The target was a DNA-binding transcriptional regulator of the MarR family, from bacteria.

Target sequence: MKKLDSIAKYISIAYRAQASLLNDKLADYDIGRGQYPFLIALYHQDEICQQDLCKIYDIDKAAAGRAVKKLEDKGFIKRKRDSEDKRCYLLYLTEKSKKFKPVFMDILYSIEEEIKKGLSQDEVEIFMKLIKKICYNLGFEDEFIEGE

Starting binder, a minibinder of 66 residues: MKKRKLTKKQKKRGKEILKILKKYKKKGKISPETYRFYKWIAKQGLNSSETRELAIAMFDVLLMKS

Predicted structure:
């Protein structure tokens, strides 16, 4: 085998391992893989039109409808028809999902701590610099922090 | 650093996302942080799966600590 030990290999392994751990932890709260992206989207932007969300995330309308209904039935979101655009259903976080947000953040934080286990502060700082440079080499920049 | 070259389809998708974002900005319904995040997504020319993966990744502790 060629390149048994490459940066690209370990990036792929780490990403998949982290994603699997997140899925396992969210399953404890009855949130499936097809559902939590919609919840995350609403944590980014509450009161968003379901149809707009489908366009932003390029989600199939039927799949979105099923996932939104499941989250609605479980009490994580609610829908209301937009009074100004009757073709649009506005999605809202419920009190349940608002109370879940810090639980979700704690899950993400615990995964970050697992990643850092056994690394010194200096090693973390160096790694962050290197991985950011790799992102830039691949054509991606963190411009959303620019100007803050 | 090399910028990714965007296809016509990627550019069209980015413009559609920007149009949606401007709608919510005019209504006063979008935070500056969310607007900047999705604007950045639109500029990257990401496909649907990449967009969702980055939205999930950027929701991590570093984005949520405020």
């Amino acid at each position: 085998m060629k390149k048994l030990d490459s940066i690209a290999k370990y990036i792929s392994i780490a990403y998949r391992a982290q994603a699997s751990l997140l899925n396992d932890k969210l399953a404890d709260y009855d949130i499936g893989r097809g559902q939590y992206p919609f919840l995350i989207a609403l944590y980014h932007q509450d009161e968003i039109c379901q149809q707009d969300l489908c366009k932003i995330y390029d989600i199939d309308k039927a799949a979105a409808g099923r996932a939104v209904k499941k989250l609605e039935d479980k009490g994580f979101i609610k829908r209301k028809r937009d009074s100004e655009d009757k073709r649009c259903y506005l999605l809202y976080l419920t009190e349940k999902s608002k109370k879940f947000k810090p639980v979700f953040m704690d899950i993400l934080y615990s995964i970050e701590e697992e990643i850092k286990k056994g690394l010194s502060q200096d090693e973390v700082e160096i790694f962050m610099k290197l991985i950011k440079k790799i992102c830039y080499n691949l054509g991606f920049e963190d411009e959303f922090i620019e100007g803050e | 650093m090399k910028k990714r070259k965007l296809t016509k389809k990627q550019k069209k998708r980015g413009k559609e996302i920007l149009k949606i974002l401007k709608k919510y900005k005019k209504k006063g319904k979008i935070s500056p942080e969310t607007y900047r995040f999705y604007k950045w997504i639109a500029k990257q020319g990401l496909n649907s799966s990449e967009t969702r993966e980055l939205a999930i990744a950027m929701f991590d502790v570093l984005l949520m600590k405020s």

Everything said here about structure and binding was computed; none of it was measured in a laboratory.

### Step 1: F59L and M64Q

The starting binder served as the first reference, and two mutations in its third helix were tried on it. The variant's predicted affinity for the target was similar to the reference's, so the reference stayed as it was. The binder's Phe59 had rested against the target's Ile40, Tyr43, Phe104 and Leu108. Leu59 kept the first three and added His44 and Met105, while losing Leu108. Both side chains are nonpolar, which probably explains why the swap was tolerated. Met64 had no lasting contact, and Gln64 only grazed the target's Tyr109.

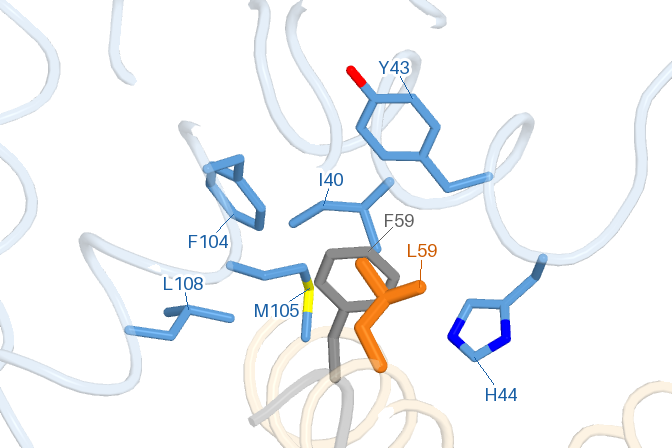
Close-up of F59L, with the old side chain in gray, the new one in orange and target residues including Ile40, Tyr43, Phe104 and Leu108 in blue. The close-ups each come from a single predicted structure, whose polar contacts are dashed; some don't hold up in repeat predictions, and the text doesn't count them.

### Step 2: Y24H, K29R and M64P

Under these three mutations, the binder's predicted affinity moved downward, and none was kept. Tyr24, in the first helix, had bonded to the backbone of the target's Cys49 and to Asp52, and touched Ile48. His24 kept Ile48 and the bond to Asp52 but lost Cys49. In the loop after that helix, Lys29 had formed a salt bridge with the target's Glu47. Arg29, though also positive, lay against Leu90 instead. The lost polar contacts probably contributed, but the step could not separate the three changes; Pro64 merely brushed Lys101.

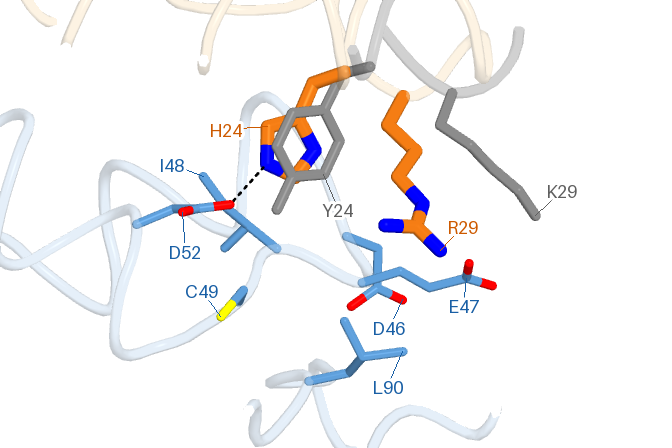
Close-up of Y24H and K29R, with the target's Glu47, Ile48, Cys49, Asp52 and Leu90 among the residues drawn.

### Step 3: I20V, T51K and F59L

In silico, this variant's affinity was on par with the reference's, and the reference did not change. Val20, in the first helix, touched the same target residues as Ile20 had: Asp52, Lys55 and Ile56. In the third helix, Lys51 stayed against the target's Tyr57 and gained a hydrogen bond to the backbone of Ile56. Leu59 held all of Phe59's contacts and added His44 and Met105. Against that, the binder's Arg13 lost its bond to the Ile56 backbone. The new contacts brought no clear predicted benefit.

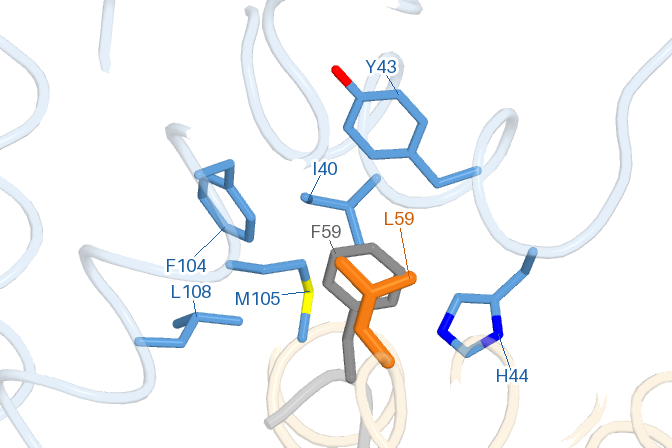
Close-up of F59L beside the target's Ile40, Tyr43, His44, Phe104, Met105 and Leu108.

### Step 4: R4I and R13Y

The affinity of this variant was estimated to be lower than that of the reference, so both mutations were dropped. Arg4, near the start of the binder, had lain against the target's Gly139 and Phe140; Ile4 reached only Gly139. Arg13, in the first helix, had bonded to the backbone of Lys55 and Ile56, and Tyr13 kept only the Ile56 bond. Contacts from the binder's Tyr38, Leu46 and Thr51 disappeared as well. A shorter list of polar contacts at position 13 may have mattered, but Arg4 changed at the same time.

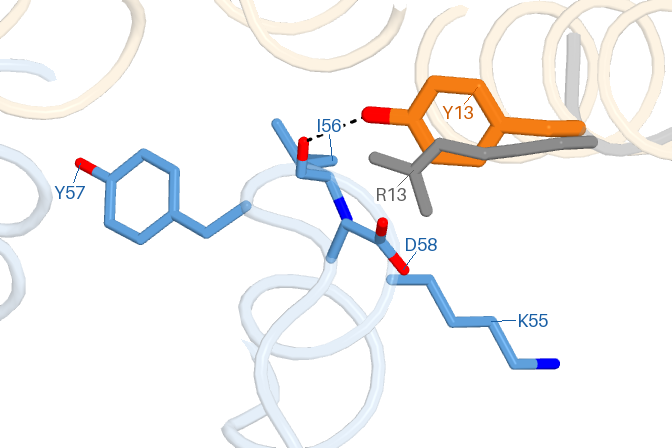
Close-up of R13Y, with the target's Lys55, Ile56, Tyr57 and Asp58.

### Step 5: M1L and V61I

With these mutations, the binder was predicted to hold on to the target about as tightly as the reference did, and neither was carried forward. Met1, in the flexible start of the chain, had touched the target's Glu141; Leu1 touched Asn137 instead. In the third helix, neither Val61 nor Ile61 made a lasting contact. Both swaps exchanged one nonpolar side chain for another at places with little contact to lose, which probably accounts for the small effect.

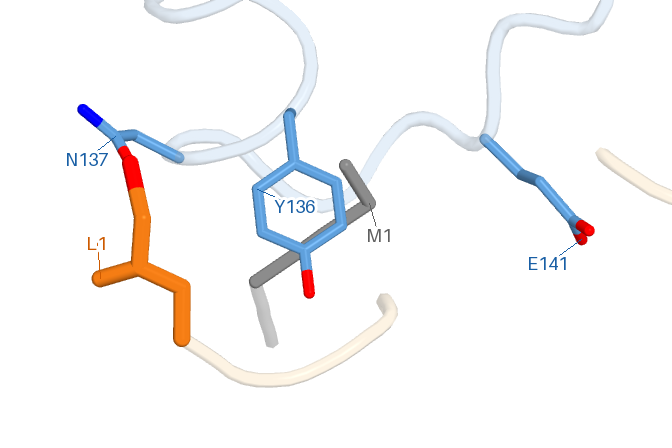
Close-up of M1L, with the target's Tyr136, Asn137 and Glu141.

### Step 6: L46I and F59L

The predicted affinity was again similar to the reference's, and the reference stood. Leu46, in the loop before the third helix, had rested on the target's Phe140, and Ile46 did the same. Leu59 kept Ile40, Phe104 and Leu108, gained His44 and Met105, and lost Tyr43. Both mutations preserved nonpolar character, a likely reason for the modest change.

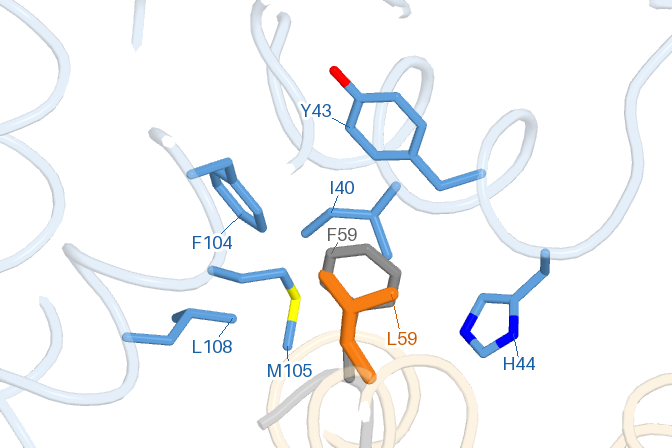
Close-up of F59L among the target's Ile40, Tyr43, His44, Phe104, Met105 and Leu108.

### Step 7: T51V, E53Q and F59L

Under these three third-helix mutations, the predicted affinity moved upward, and all three entered the reference. Val51 kept Thr51's contact with the target's Tyr57, and Gln53 kept Glu53's contact with Tyr15. Leu59 again exchanged Leu108 for His44 and Met105, while the binder's Ile56 picked up Leu108. F59L had already appeared in three steps with little net effect, so it may not have been the sole source of the gain. Still, no variant isolated T51V or E53Q, and their unchanged contacts did not explain the improvement.

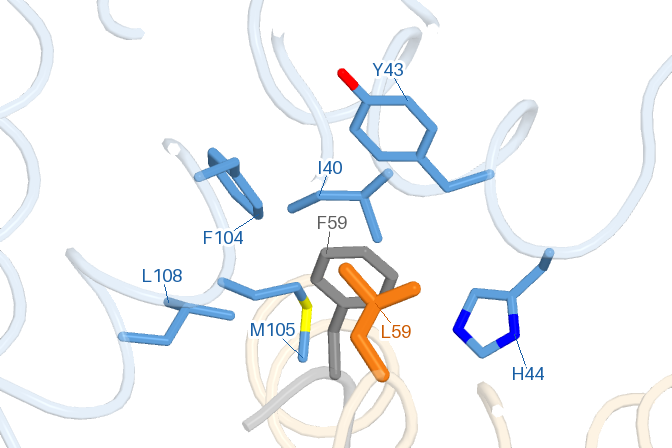
Close-up of F59L, with the target's Ile40, Tyr43, His44, Phe104, Met105 and Leu108.

### Step 8: R13Y and I41M

In silico, this variant's affinity declined sharply relative to the new reference, and both mutations were rejected. In that reference, Arg13 bonded to the backbone of the target's Lys55 and Ile56 and formed a salt bridge with Asp58. Tyr13 kept the Ile56 bond but lost the other two. Tyrosine carries no positive charge to pair with Asp58, a plausible part of the loss. In the second helix, Ile41 had only grazed Ile56, and Met41 lost even that.

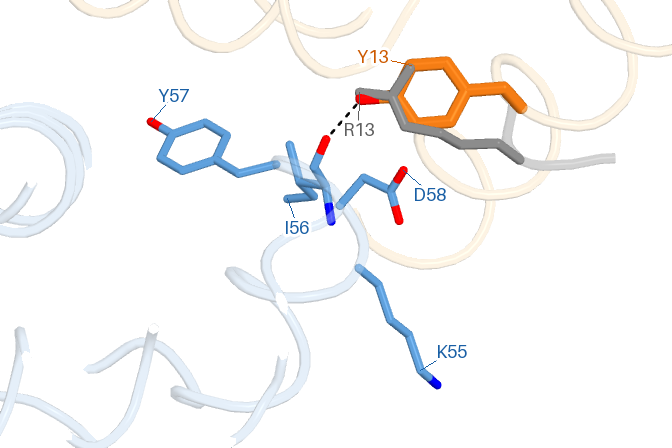
Close-up of R13Y, with the target's Lys55, Ile56, Tyr57 and Asp58.

### Step 9: R4K, R13Q and S48Y

The variant's affinity was estimated to be lower than the reference's, and the reference was retained. Lys4 scarcely met the target's Gly139 and lost Phe140. Gln13, which is uncharged, lost the salt bridge to Asp58 and both backbone bonds. At the start of the third helix, Ser48 had touched Asp58, whereas Tyr48 lay against Ile59. The loss of charge at position 13 was a likely contributor, though three positions had changed together.

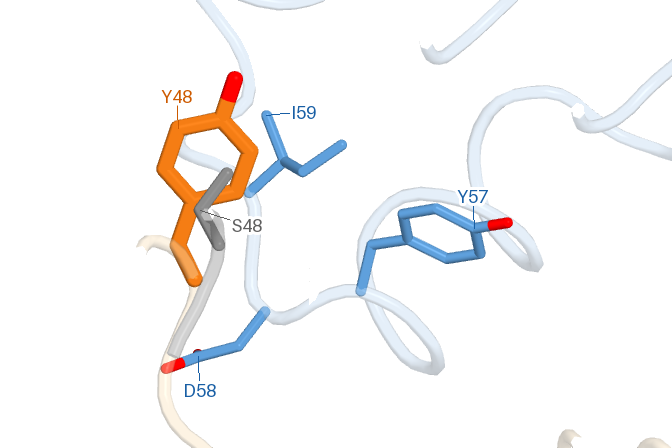
Close-up of S48Y, with the target's Tyr57, Asp58 and Ile59.

### Step 10: T34S and Y38A

After these second-helix mutations, the binder was predicted to hold on to the target much more loosely than the reference did, and both were discarded. Thr34 had bonded to the backbone of the target's His44; Ser34 bonded to that residue's side chain. Tyr38 had rested on Ile56 and Tyr57 and hydrogen-bonded to Tyr57, and Ala38 kept none of this. Alanine is small and has neither ring nor hydroxyl, so Y38A probably did much of the damage, although it was not tested alone.

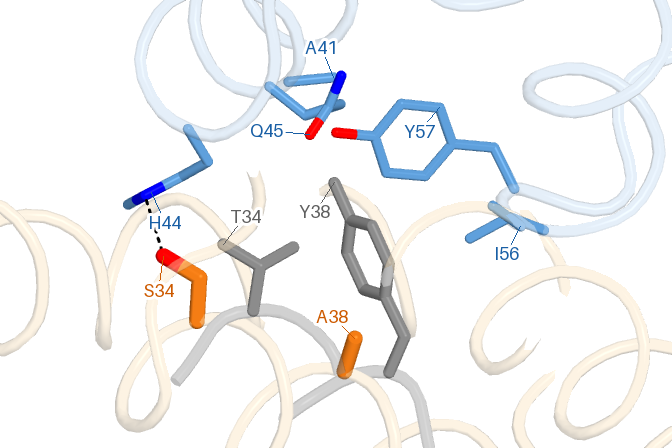
Close-up of Y38A and T34S, with the target's Ala41, His44, Gln45, Ile56 and Tyr57.

### Step 11: E16G and L59Y

Compared with the reference, the predicted affinity was lower, and neither mutation was kept. Glu16, in the first helix, had paired its negative charge with the target's Lys55; Gly16 has no side chain to do so. Leu59 had touched five target residues, from Ile40 to Met105, while Tyr59 only skimmed Met105 and Glu112. Either loss could plausibly have lowered the prediction, and the step did not separate them.

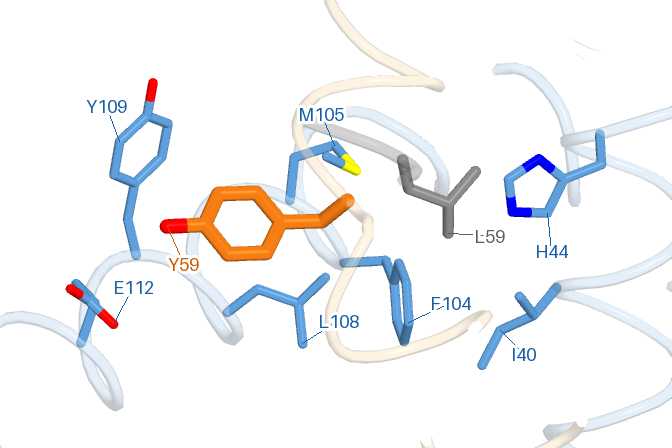
Close-up of L59Y, with the target's Ile40, His44, Phe104, Met105, Leu108, Tyr109 and Glu112.

### Step 12: E16L, L21V and A55I

Under these mutations, the predicted affinity moved downward, and the reference stayed put. Leu16 still touched the target's Lys55 but could not form the salt bridge. Position 21 had no lasting contact before or after. In the third helix, Ile55 kept Ala55's backbone hydrogen bond to His44 and its contact with Tyr57, and added Ile40. The extra contact at position 55 therefore did not explain the decline; the missing charge at position 16 was a more likely reason.

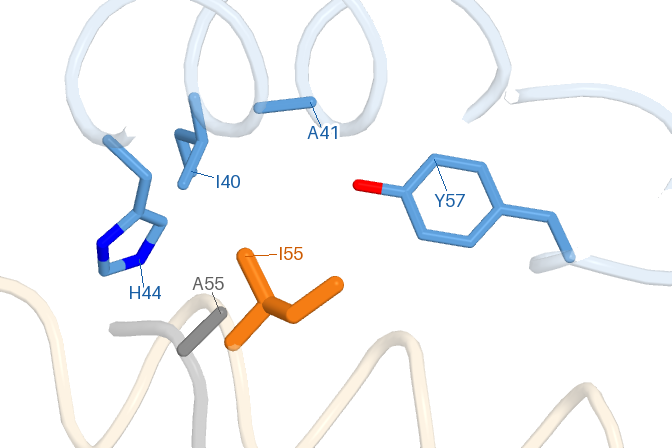
Close-up of A55I, with the target's Ile40, Ala41, His44 and Tyr57.

### Step 13: R36K and D60F

In silico, this variant's affinity improved over the reference's, and both mutations were carried forward. Lys36, in the second helix, kept Arg36's contact with the target's Phe144. In the third helix, Asp60 had barely met Met105 and Tyr109, whereas Phe60 lay against Leu108, Tyr109 and Glu112. A large aromatic side chain probably suited Leu108 and Tyr109 better than a small charged one, but the two mutations were never tested apart.

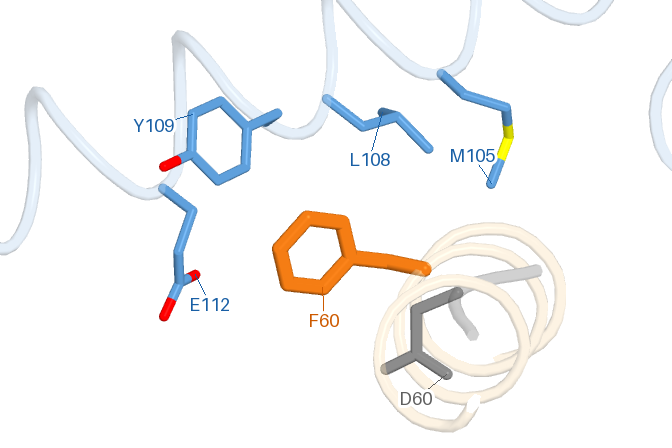
Close-up of D60F, with the target's Met105, Leu108, Tyr109 and Glu112.

### Step 14: I20N and Y24F

The affinity of this variant was estimated to be far lower than that of the reference, and both first-helix mutations were dropped. Ile20 had rested on the target's Asp52 and Lys55, which Asn20 hardly reached. Phe24 still touched Cys49 and Asp52 but lost both of Tyr24's hydrogen bonds, as phenylalanine has no hydroxyl. That loss probably hurt, alongside the polar swap at position 20.

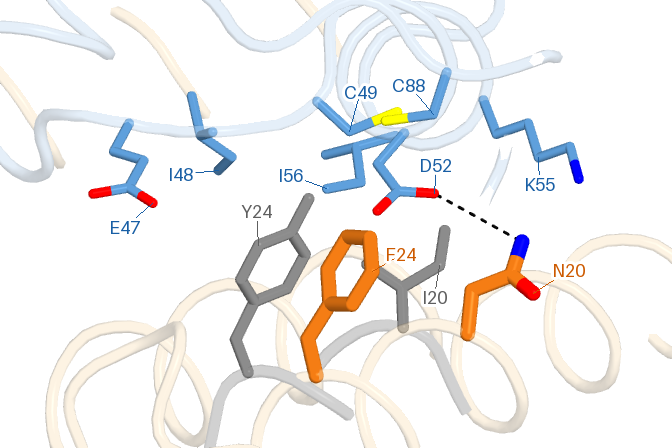
Close-up of Y24F and I20N, with the target's Ile48, Cys49, Asp52, Lys55 and Ile56 among the residues drawn.

### Step 15: I17S, S48W and L59T

With these mutations, the binder was predicted to hold on to the target far more loosely than the reference did, so none was kept. Ser17 barely reached Lys55 and Ile56, which Ile17 had covered. Trp48 gained contacts with the target's Pro37, Phe38, Tyr57 and Ile59, yet these did not rescue the variant. Thr59 kept Phe104 and bonded to His44 but lost Ile40, Tyr43 and Met105. Replacing two nonpolar side chains with smaller, polar ones was a likely cause.

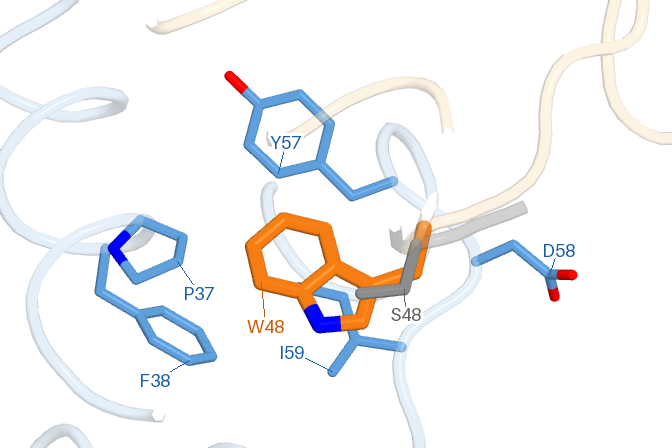
Close-up of S48W, with the target's Pro37, Phe38, Tyr57, Asp58 and Ile59.

### Step 16: R13E and I56L

The predicted affinity was far lower than the reference's, and the reference was unchanged. Glu13 lost every contact Arg13 had made with Lys55, Ile56 and Asp58. Its negative charge would be expected to repel Asp58, a probable reason for the drop. In the third helix, Leu56 kept the target's Leu22, Ile40 and Leu108, and traded Tyr36 for Phe104; its share of the loss remained unclear.

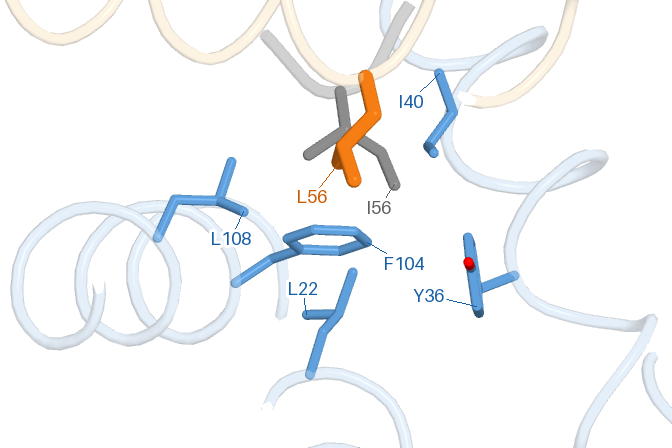
Close-up of I56L, with the target's Leu22, Tyr36, Ile40, Phe104 and Leu108.

### Step 17: F37Y, I41V and A55K

Under these mutations, the predicted affinity moved sharply downward, and all three were rejected. Tyr37, in the second helix, kept the target's Phe144 but lost His44. Val41 lost Ile41's faint contact with Ile56. Lys55 lost both the backbone hydrogen bond to His44 and the contact with Tyr57. A long, charged side chain probably fitted poorly where small Ala55 had sat, though the other changes may have added to the loss.

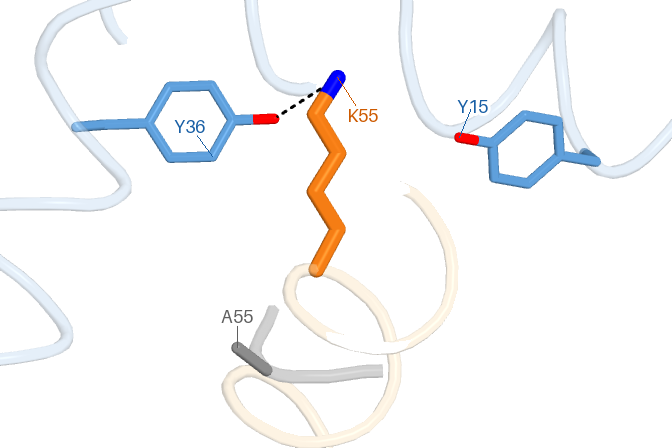
Close-up of A55K, with the old binder laid onto the new pose and the target's Tyr15 and Tyr36 drawn.

### Step 18: S49E and R52F

In silico, this variant's affinity improved over the reference's, and both third-helix mutations were adopted. Ser49 had hydrogen-bonded to the target's Tyr15; Glu49 instead formed a salt bridge with Arg33, a pairing of opposite charges. Arg52 had bonded to the backbone of Arg33 and touched Tyr36 and Pro37. Phe52 gave up that bond, kept both contacts and added Ile40. The new charge pair and the larger nonpolar contact both probably helped, but their shares were not separated.

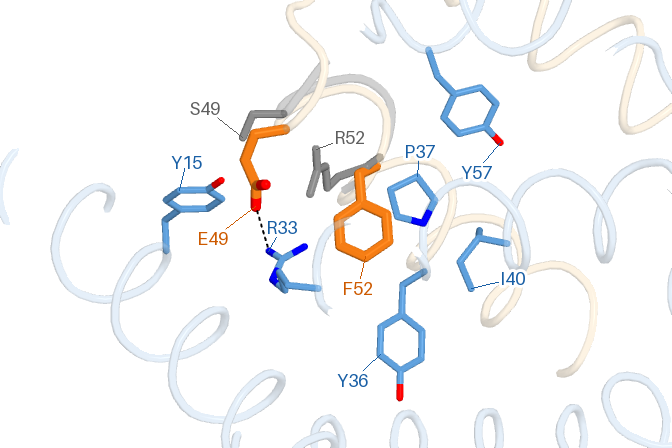
Close-up of R52F and S49E, with the target's Tyr15, Arg33, Tyr36, Pro37, Ile40 and Tyr57.

The design from step 18 was the overall best, with a predicted affinity far above that of the starting binder. It carried R36K, S49E, T51V, R52F, E53Q, F59L and D60F.

Final binder sequence: MKKRKLTKKQKKRGKEILKILKKYKKKGKISPETYKFYKWIAKQGLNSEEVFQLAIAMLFVLLMKS

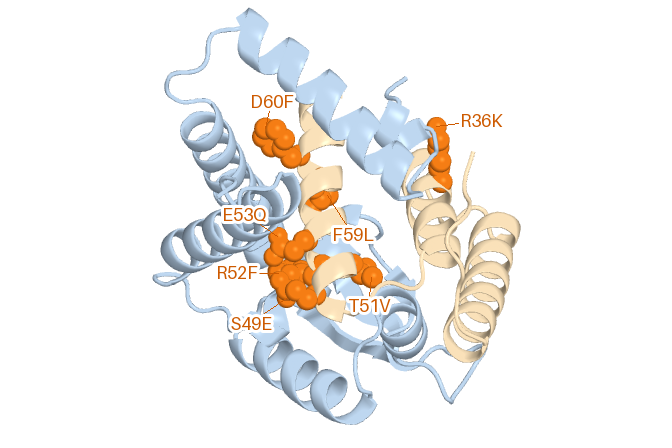
The whole final complex, with the target in pale blue, the binder in pale orange and the side chains that differ from the start shown as orange spheres.

### What this target wants from a binder

On the first helix, the predictions favor Arg13 near the target's Asp58 and Glu16 opposite Lys55. Tyr, Gln and Glu at position 13, and Gly and Leu at position 16, all came with losses, though always in company. Tyr24 seems worth keeping for its hydrogen bonds to Cys49 and Asp52. Position 20 appears to want a nonpolar side chain: valine was tolerated, while asparagine came with a large loss.

On the second helix, Tyr38 looks important for contact with Ile56 and Tyr57.

On the third helix, the predictions favor a nonpolar residue at position 59, where leucine and phenylalanine did about equally well and tyrosine and threonine accompanied losses. Phe52 and Phe60 suit the nonpolar and aromatic surface around Ile40, Leu108 and Tyr109, and Glu49 suits Arg33. These came in improved pairs, so their separate worth is uncertain. Ala55 is best left small, since both isoleucine and lysine there accompanied declines.

The main things to avoid are removing a charge that has an opposite partner, placing polar residues at nonpolar contacts, and assuming that more contacts mean tighter binding. Tryptophan at position 48 gained several and still belonged to a much weaker predicted binder.